User: The target is the bacterial UPF0301 protein DRQ39_01985.

Target sequence: MAISLKNHFLIAMPSLNDTFFYHSVIYLCEHDDEGAMGLIINRPTQIMLDELLAHININCDSAPPKTTPILFGGPVQKSQGLVLHDSAGNWNSSKQISDHIFLTTSTDILKTIGTDEGPKHTLVALGYAGWGAGQLEQEIADNSWLTVAANDDILFHTPSKQRWQAAATLLGIDINLISDMVGHA

Starting nanobody: QWQLVESGGGLVQAGGSLRLSCTASGFSIFFHIMGWYRQTAGNEREWVAFIDLGGDTKYADSVKGRFTISRDNAKNTVYLQMNSLKPEDTAVYYCATIRPFYSGGGVKEIYWGQGTPVTVSS

This is the structural model for those sequences.
């Protein structure tokens, strides 16, 4: 495999009409010769963080932000909780993705959100996106996705509904002006 | 370059216990659903247990309450604790990593270890 797209955004081209990935932005957590794994970051659900915590019986005496919607991270394992965040803390199941970005799949981090011991910024998602060997590379060759190095501001400081266009702007592209890209980039 | 290597199998009396281990190399199990399958001679492999990225588990009905799957991502290792073993549990046990589904209509791929034999005597 040439260069890994780990810690990149995948930006759905307007012509991609898949039910789950239409107008999506994906943060890619892993990419190797055998496939890829990422999270949709611009698909808020109606489930709020405090509702998720109550459902899994997490005691939140330090009241995390209860108005924060959790994201639909993708169609694989739709009940799998995943947290993108910026803390190198001691979480039971956590992997560093980049210099500043971590992915945590254990629930211990949820108790710390909104506290001094927790991450400053989080995205909480249910489910994830996955690609088999060679699949992502073929989809890129077929013009399904644009790619760009991830940007912390888009992850943590851009409203989720603006992330698709914001990510395209990193490439100097107005994504709404592209109806269908003919030919390969 | 991906390898899954099982260990801990052997001969045990009915009612006994064994702990199987599966160590991965060439990739991080962190991003994978991990599982155990088993196979008797002349039959297809059957699912035994899965564990997802966050540690949630699922078991085949035939092993519920007796077997426990766990993962240690720091050691890149998956375990199967097998208690109250029955002669019907005799099989070769395979560690598996289950590849992600295609984002738009995908295929599930299963990568297998070499297997570790378990024999439960009556």
């Amino acid at each position: 495999m040439a260069i890994s797209l780990k810690n990149h955004f995948l930006i759905a081209m307007p012509s991609l009409n898949d039910t789950f990935f239409y107008h999506s932005v994906i943060y890619l957590c892993e990419h190797d010769d055998e496939g890829a794994m990422g999270l949709i970051i611009n698909r808020p659900t109606q489930i709020m963080l405090d509702e998720l915590l109550a459902h899994i019986n997490i005691n939140c005496d330090s009241a995390p932000p209860k108005t924060t919607p959790i994201l639909f991270g993708g169609p694989v394992q739709k009940s799998q909780g995943l947290v993108l965040h910026d803390s190198a803390g001691n979480w039971n199941s956590s992997k560093q993705i980049s210099d500043h970005i971590f992915l945590t799949t254990s629930t211990d981090i949820l108790k710390t959100i909104g506290t001094d011991e927790g991450p400053k910024h989080t995205l909480v998602a249910l489910g994830y996106a996955g690609w088999g060997a060679g699949q992502l590379e073929q989809e890129i060759a077929d013009n399904s996705w644009l790619t760009v190095a991830a940007n912390d501001d888009i992850l943590f400081h851009t409203p989720s509904k603006q992330r698709w266009q914001a990510a395209a702007t990193l490439l100097g592209i107005d994504i709404n002006l592209i109806s269908d890209m003919v030919g390969h980039a | 370059q991906w390898q899954l290597v099982e260990s801990g199998g052997g001969l045990v009396q009915a009612g006994g216990s064994l702990r199987l281990s599966c160590t991965a190399s060439g990739f991080s199990i962190f991003f994978h659903i991990m599982g155990w399958y088993r196979q008797t001679a002349g039959n297809e492999r059957e699912w035994v247990a899965f564990i997802d990225l966050g540690g949630d588990t699922k078991y085949a009905d035939s092993v519920k309450g007796r077997f426990t799957i766990s993962r240690d991502n720091a050691k890149n290792t998956v375990y199967l604790q097998m208690n109250s073993l029955k002669p019907e549990d005799t099989a070769v046990y395979y560690c598996a990593t289950i590849r992600p589904f295609y984002s738009g209509g995908g295929v599930k791929e299963i990568y297998w270890g070499q297997g570790t034999p378990v024999t439960v005597s009556s």

All structures and binding outcomes here are computational estimates, not measurements.

The first mutant is L53->I + G54->L, in the nanobody's CDR2. How does it fare?

Reply: Both original residues make backbone hydrogen bonds to target Q80, and L53 also bonds to and rests against target T105. The mutant comes out behind in the prediction, with no reliable pose. Either new side chain might disturb this close backbone approach.

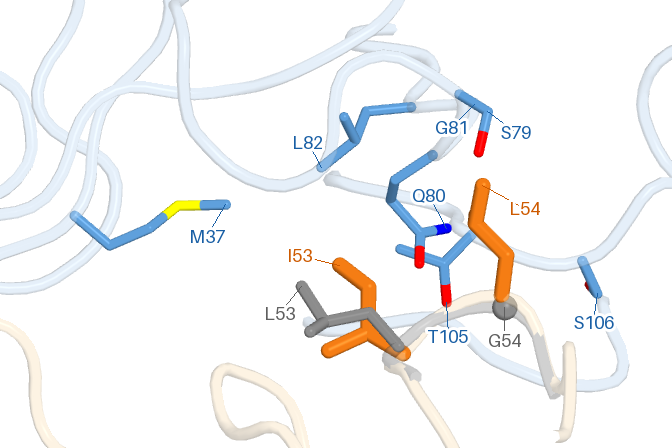
L53->I + G54->L overlaid on the starting pose near target Q80 and T105, with old side chains gray, new ones orange and target residues blue. Throughout, dashed lines are the polar contacts of just the one model drawn; the description keeps to bonds found in a majority of the models.

User: What about S103->G in CDR3?

Reply: S103 only grazes target Q135. Predicted binding is essentially unchanged, so the starting design remains the current lead. Glycine makes no lasting contact, suggesting that the serine contributes little.

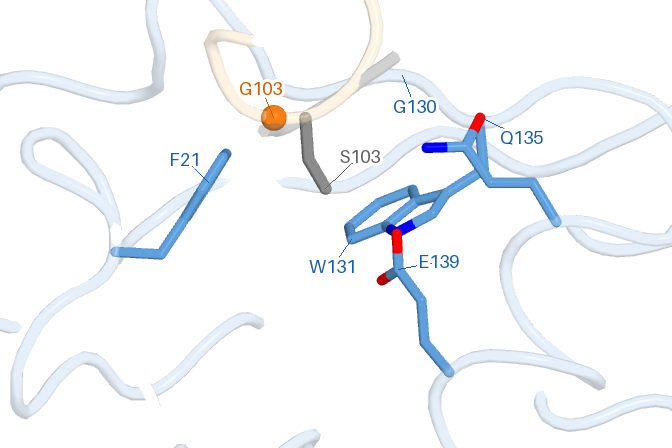
S103->G beside target W131, Q135 and E139.

User: And F30->D + G104->A?

Reply: F30, in CDR1, lies against target S94, K95 and L103, while G104 in CDR3 has no consistent partner. The pair is predicted to destabilize the complex, and the nanobody's placement becomes uncertain. Trading a packed ring for a small charged group is a plausible cause, though the alanine may contribute.

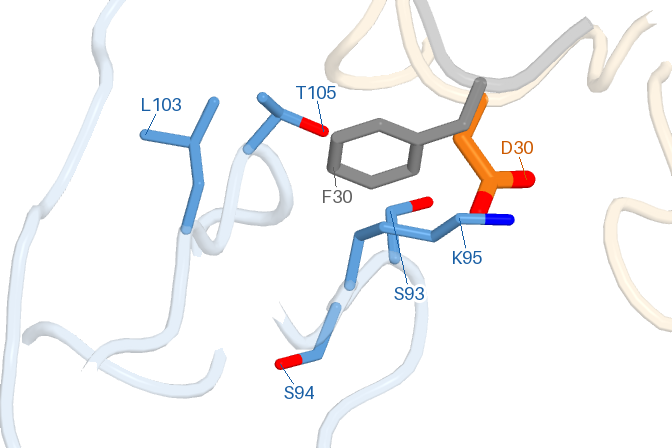
F30->D with target S94, K95 and L103.

User: What does F31->D + F101->N do?

Reply: F31 in CDR1 nestles against target C29, E30 and K95, and F101 in CDR3 brushes target V76, G130 and W131. Predicted binding is reduced, and no dependable pose emerges. Lost aromatic packing probably matters, but the cost cannot be divided between the two sites.

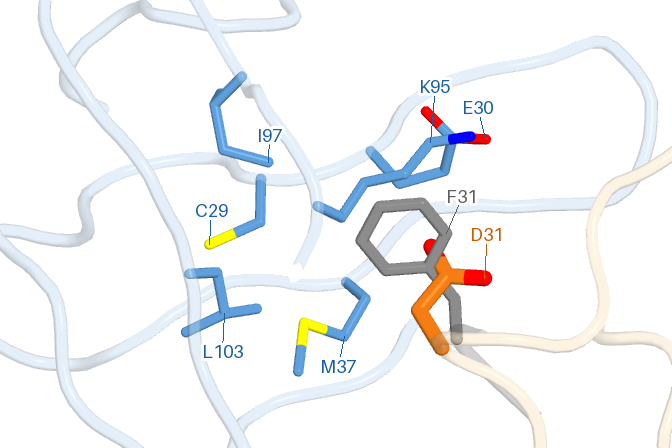
F31->D overlaid on the earlier pose near target C29, E30 and K95.

User: How about F101->Y alone?

Reply: This changes the same ring, with its light touch on target V76, G130 and W131. The mutant comes out ahead in the prediction and becomes the current lead. Y101 settles against target G130, W131, G132 and Q135. Tyrosine keeps the ring and adds a hydroxyl, which likely suits a patch mixing aromatic surface with polar groups.

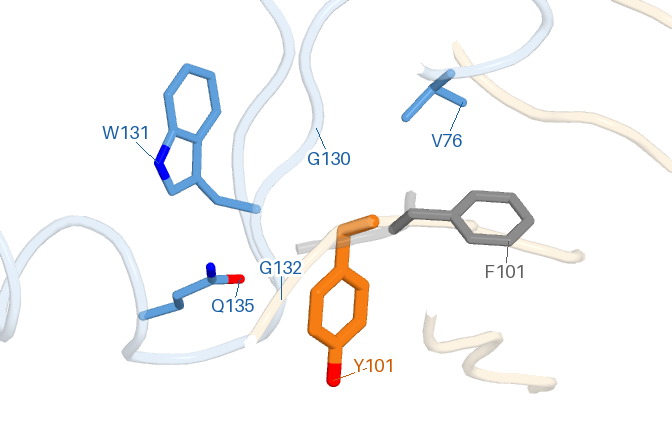
F101->Y among target G130, W131, G132 and Q135.

User: With Y101 in place, what happens with F30->R?

Reply: In the current lead, F30 covers target S94, K95, L103 and T105. This mutation is expected to hurt badly. The arginine cannot be placed with confidence, but it presumably gives up the ring's hydrophobic fit while bringing positive charge near target K95.

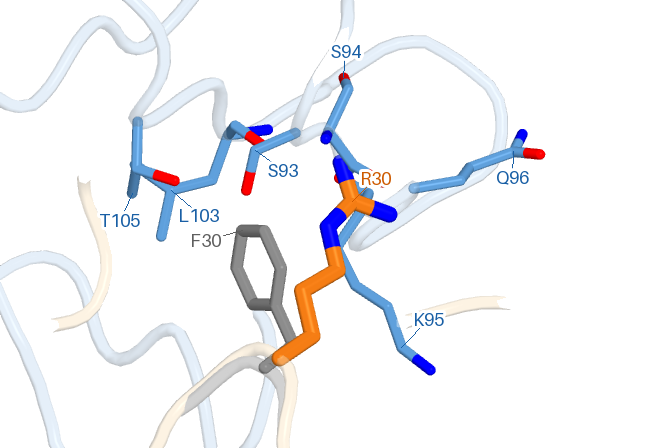
F30->R overlaid on the earlier pose beside target K95, L103 and T105.

User: And S28->W, also in CDR1?

Reply: S28 makes only glancing contact with target K95. The mutant falls far behind in the prediction and has no well-defined pose. A position with little contact may still lack room for a side chain as large as tryptophan.

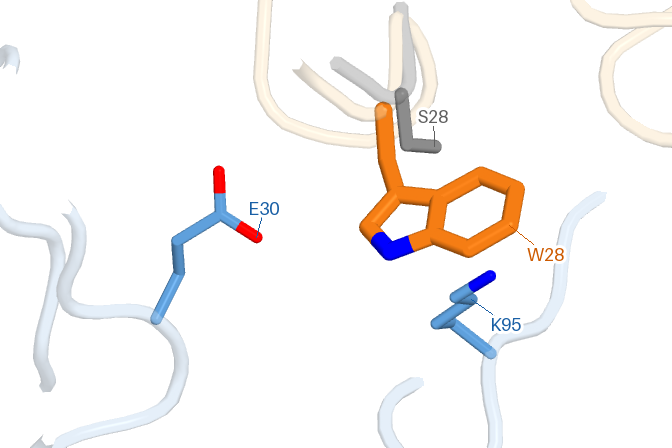
S28->W near target E30 and K95.

User: What comes of F30->Q + R99->H?

Reply: F30 sits on the target patch around K95 and L103. R99, in CDR3, forms a salt bridge with target D32, hydrogen-bonds to the backbone of target E34 and leans on target G35. Predicted binding is sharply reduced, leaving no trustworthy pose. The pair removes both a packed ring and a firm positive charge, and either loss could be responsible.

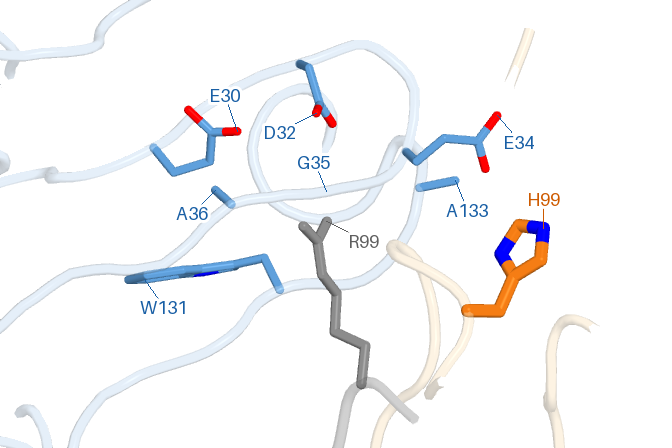
R99->H overlaid on the earlier pose near target D32, E34 and G35.

User: How does L53->F compare?

Reply: L53 rests on target T105, with backbone hydrogen bonds to target Q80 and T105. Phenylalanine is predicted to destabilize the complex severely. Its contacts are unresolved, but since both residues are hydrophobic, the ring's size or shape is the likely problem.

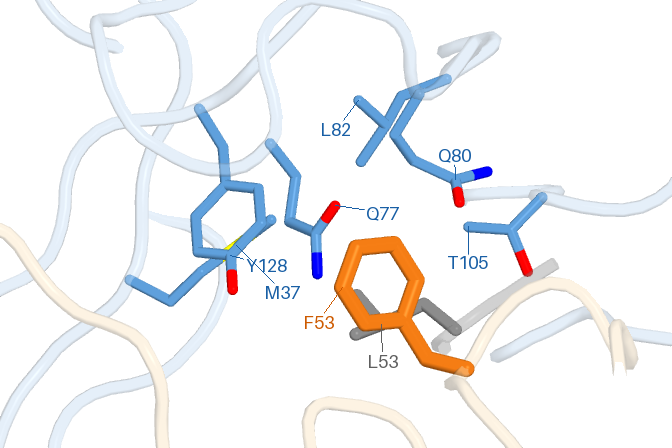
L53->F among target Q80, L82, T105 and Y128.

User: What about Y102->M in CDR3?

Reply: Y102 lies against target F20 and P75 and makes a backbone hydrogen bond to target Q135. The mutant comes out behind in the prediction. M102 touches target P75 and V76 but loses target F20, while binder S103 gains hydrogen bonds to target Q135 and E139. These apparently do not make up for the aromatic contact.

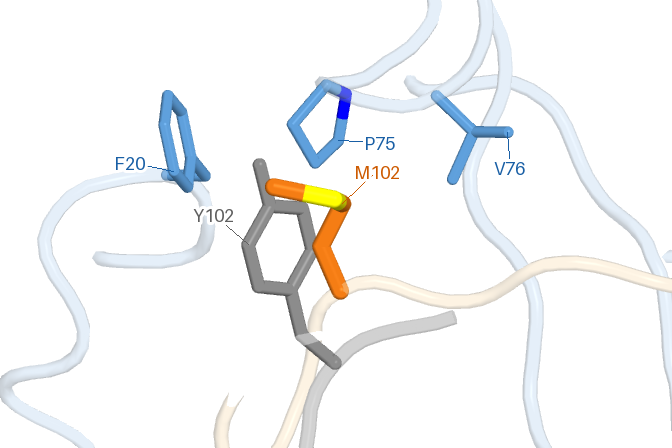
Y102->M with target F20, P75 and V76.

User: And H32->R + L53->I?

Reply: H32 in CDR1 has no stable target contact, while L53 holds its backbone bonds to target Q80 and T105. Together the mutations are expected to hurt.

Binder R32 gains a salt bridge with target D32. I53 contacts target Q80, T105 and Y128 but keeps a backbone bond only to T105. Elsewhere, binder D52 gains a hydrogen bond and packing with target Q77, and binder Y101 loses target G130. The losses may outweigh the gains, but the contacts give no clear explanation.

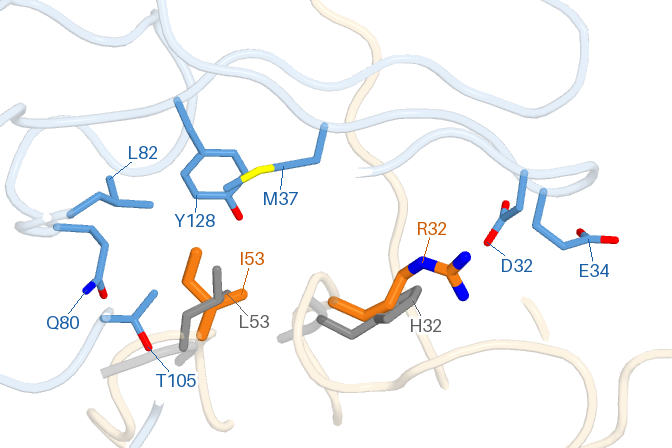
H32->R + L53->I near target D32, Q80, T105 and Y128.

User: What is the effect of F31->L?

Reply: In the current lead, F31 fits against target C29, E30, K95 and I97. Predicted binding is greatly reduced, with no convincing pose. Leucine is also hydrophobic, so this site seems to need the broad, flat shape of the ring.

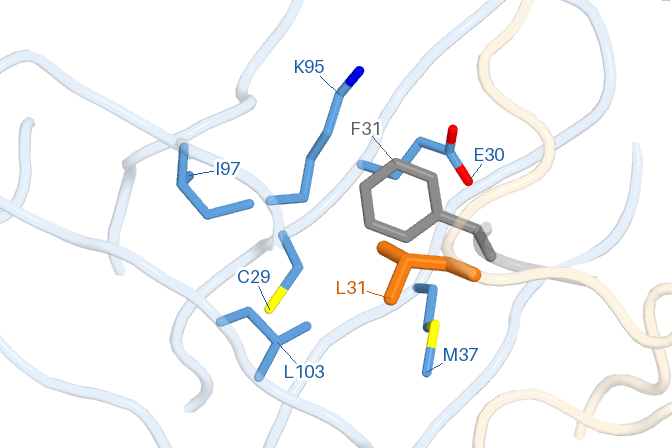
F31->L among target C29, E30, K95 and I97.

User: How does D52->N + P100->Y fare?

Reply: D52 in CDR2 just reaches target Q80, and P100 in CDR3 sits against target V76. The pair is predicted to stabilize the complex, and both mutations join Y101 in the current lead.

N52 hydrogen-bonds to target Q80 and Y100 keeps the contact with target V76, although binder R99 loses its salt bridge to target D32 and its packing against target G35. A neutral amide may partner glutamine better, and tyrosine may offer more surface or loosen the loop. Neither mutation can be credited alone.

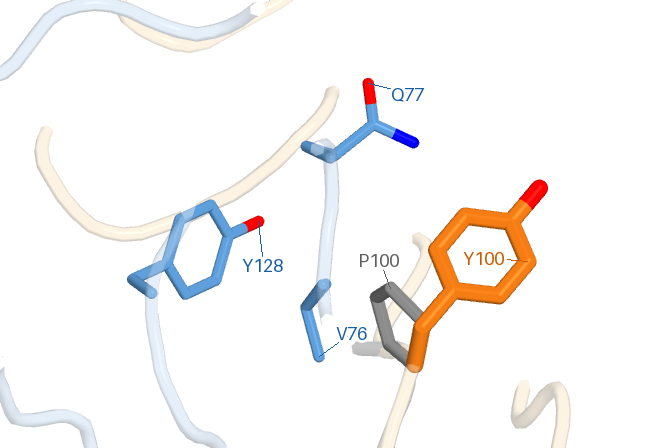
P100->Y beside target V76, Q77 and Y128.

User: From there, what about R99->K + Y102->F?

Reply: R99 now lies against target E34 and hydrogen-bonds to its backbone. Y102 contacts target F20 and P75, with a backbone bond to target Q135. Predicted binding is improved, making this mutant the current lead.

K99 keeps the backbone bond and adds a salt bridge with target E34, F102 preserves the tyrosine's contacts, and binder framework residue W2 gains a hydrogen bond to target D32. Lysine may position its charge better, and the hydroxyl at 102 looks dispensable, but their separate effects are unknown.

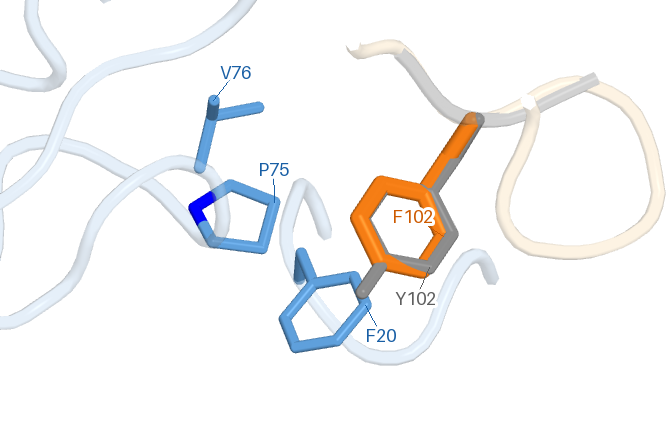
Y102->F with target F20, P75 and V76.

User: And K99->F?

Reply: K99 engages target E34 through both the salt bridge and the backbone hydrogen bond. The prediction puts this mutant far behind. F99 scarcely meets that glutamate, and the likely cost is that phenylalanine has neither a charge nor a side-chain donor to offer the acidic loop.

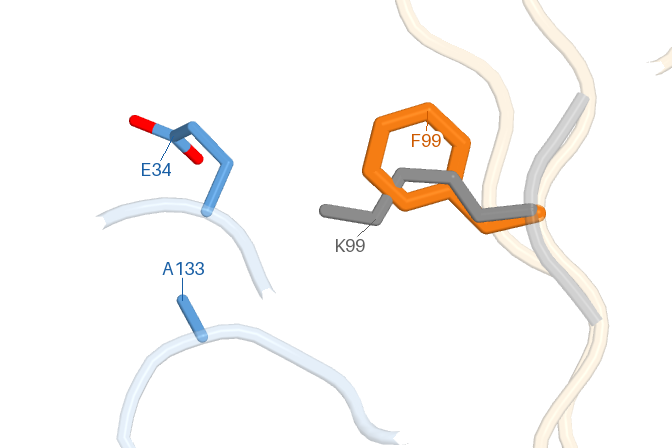
K99->F near target E34 and A133.

User: What happens with F31->V + S103->R?

Reply: F31 still occupies the site formed by target C29, E30, K95 and I97, and S103 skims target Q135. The combination is expected to hurt greatly, and the pose becomes unreliable. Losing the ring is the likelier cause, given the result with leucine, though arginine could add to the damage.

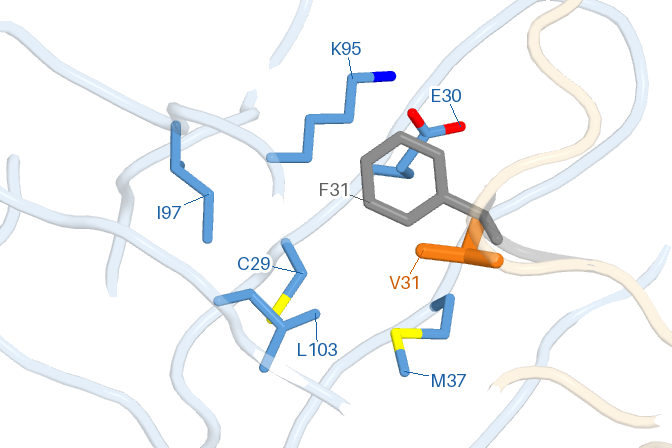
F31->V among target C29, E30, K95 and I97.

User: How about G54->T + F102->I?

Reply: G54 makes a backbone hydrogen bond to target Q80. F102 rests on target F20 and P75 and has a backbone bond to target Q135. Predicted binding is steeply reduced, and the new contacts cannot be assigned. Threonine may crowd CDR2, or isoleucine may replace the ring poorly. Both readings fit the earlier mutants at these positions.

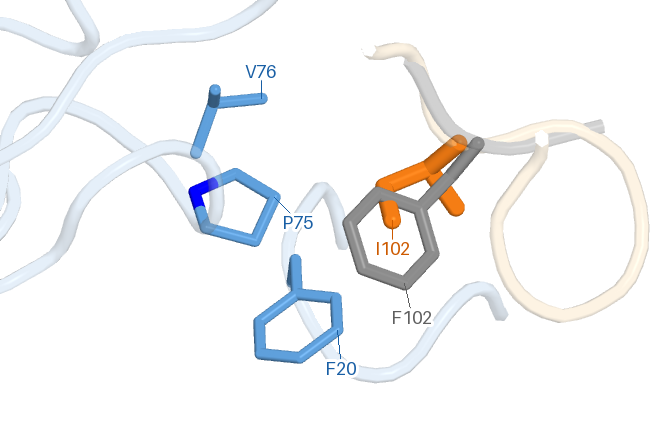
F102->I beside target F20, P75 and V76.

User: And F30->W?

Reply: F30 spans target S93, S94, K95, L103 and T105. Tryptophan is predicted to destabilize the complex strongly. W30 touches the same residues, but binder W2 and N73 lose their hydrogen bonds to target D32 and S93, respectively, and binder K99 loses its salt bridge with target E34. The larger ring may shift the whole nanobody enough to break bonds elsewhere.

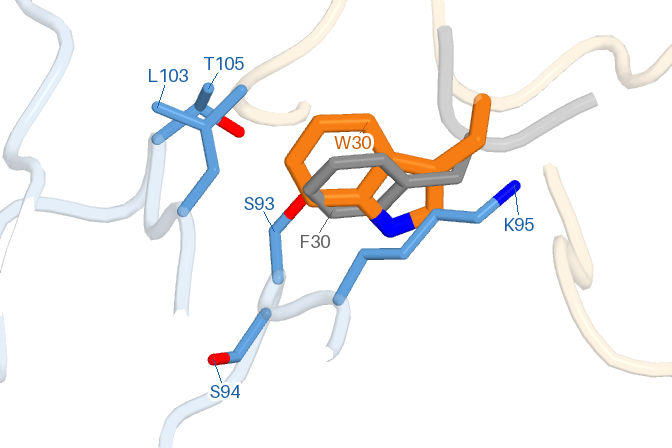
F30->W with target S93, S94, K95, L103 and T105.

User: Which design is best overall?

Reply: The current lead, carrying D52->N + R99->K + P100->Y + F101->Y + Y102->F. It comes out far ahead of the start in the prediction, with a confidently modelled interface.

Final sequence: QWQLVESGGGLVQAGGSLRLSCTASGFSIFFHIMGWYRQTAGNEREWVAFINLGGDTKYADSVKGRFTISRDNAKNTVYLQMNSLKPEDTAVYYCATIKYYFSGGGVKEIYWGQGTPVTVSS

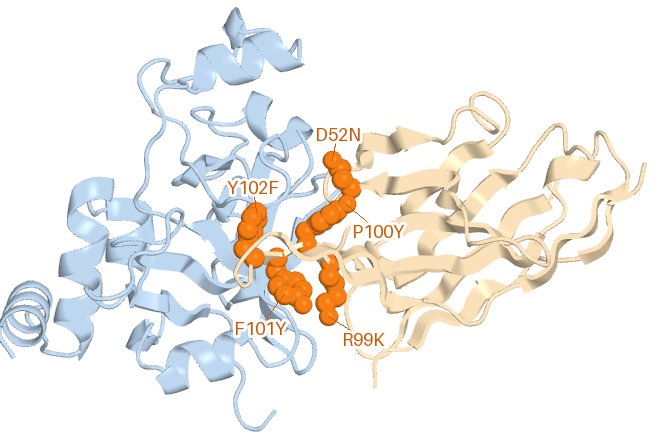
The whole final complex, with the target pale blue, the nanobody pale orange and side chains that differ from the start as orange spheres.

User: What does this target want from a binder?

Reply: The predictions favor well-fitted aromatic rings supported by polar contacts. In CDR1, that means phenylalanine at 30, against target S93 to K95, L103 and T105, and at 31, against target C29, E30, K95 and I97. In CDR2, they favor N52, L53 and G54, all hydrogen-bonded to target Q80, with the leucine against target T105 and Y128. Framework residues W2 and N73 add bonds to target D32 and S93.

In CDR3, they favor a positive side chain at 99 for target E34, followed by aromatics: Y100 on target V76, Y101 on target G130 to G132 and Q135, and F102 on target F20 and P75. Of the retained mutations, only F101->Y has support on its own, since the others come in pairs.

The predictions argue against replacing the rings at binder positions 30, 31 and 102 with nonaromatic groups, removing the charge at 99, or adding bulk at 28, 30, 53 and possibly 54. Even a chemically similar side chain needs the size and shape to preserve the surrounding contacts.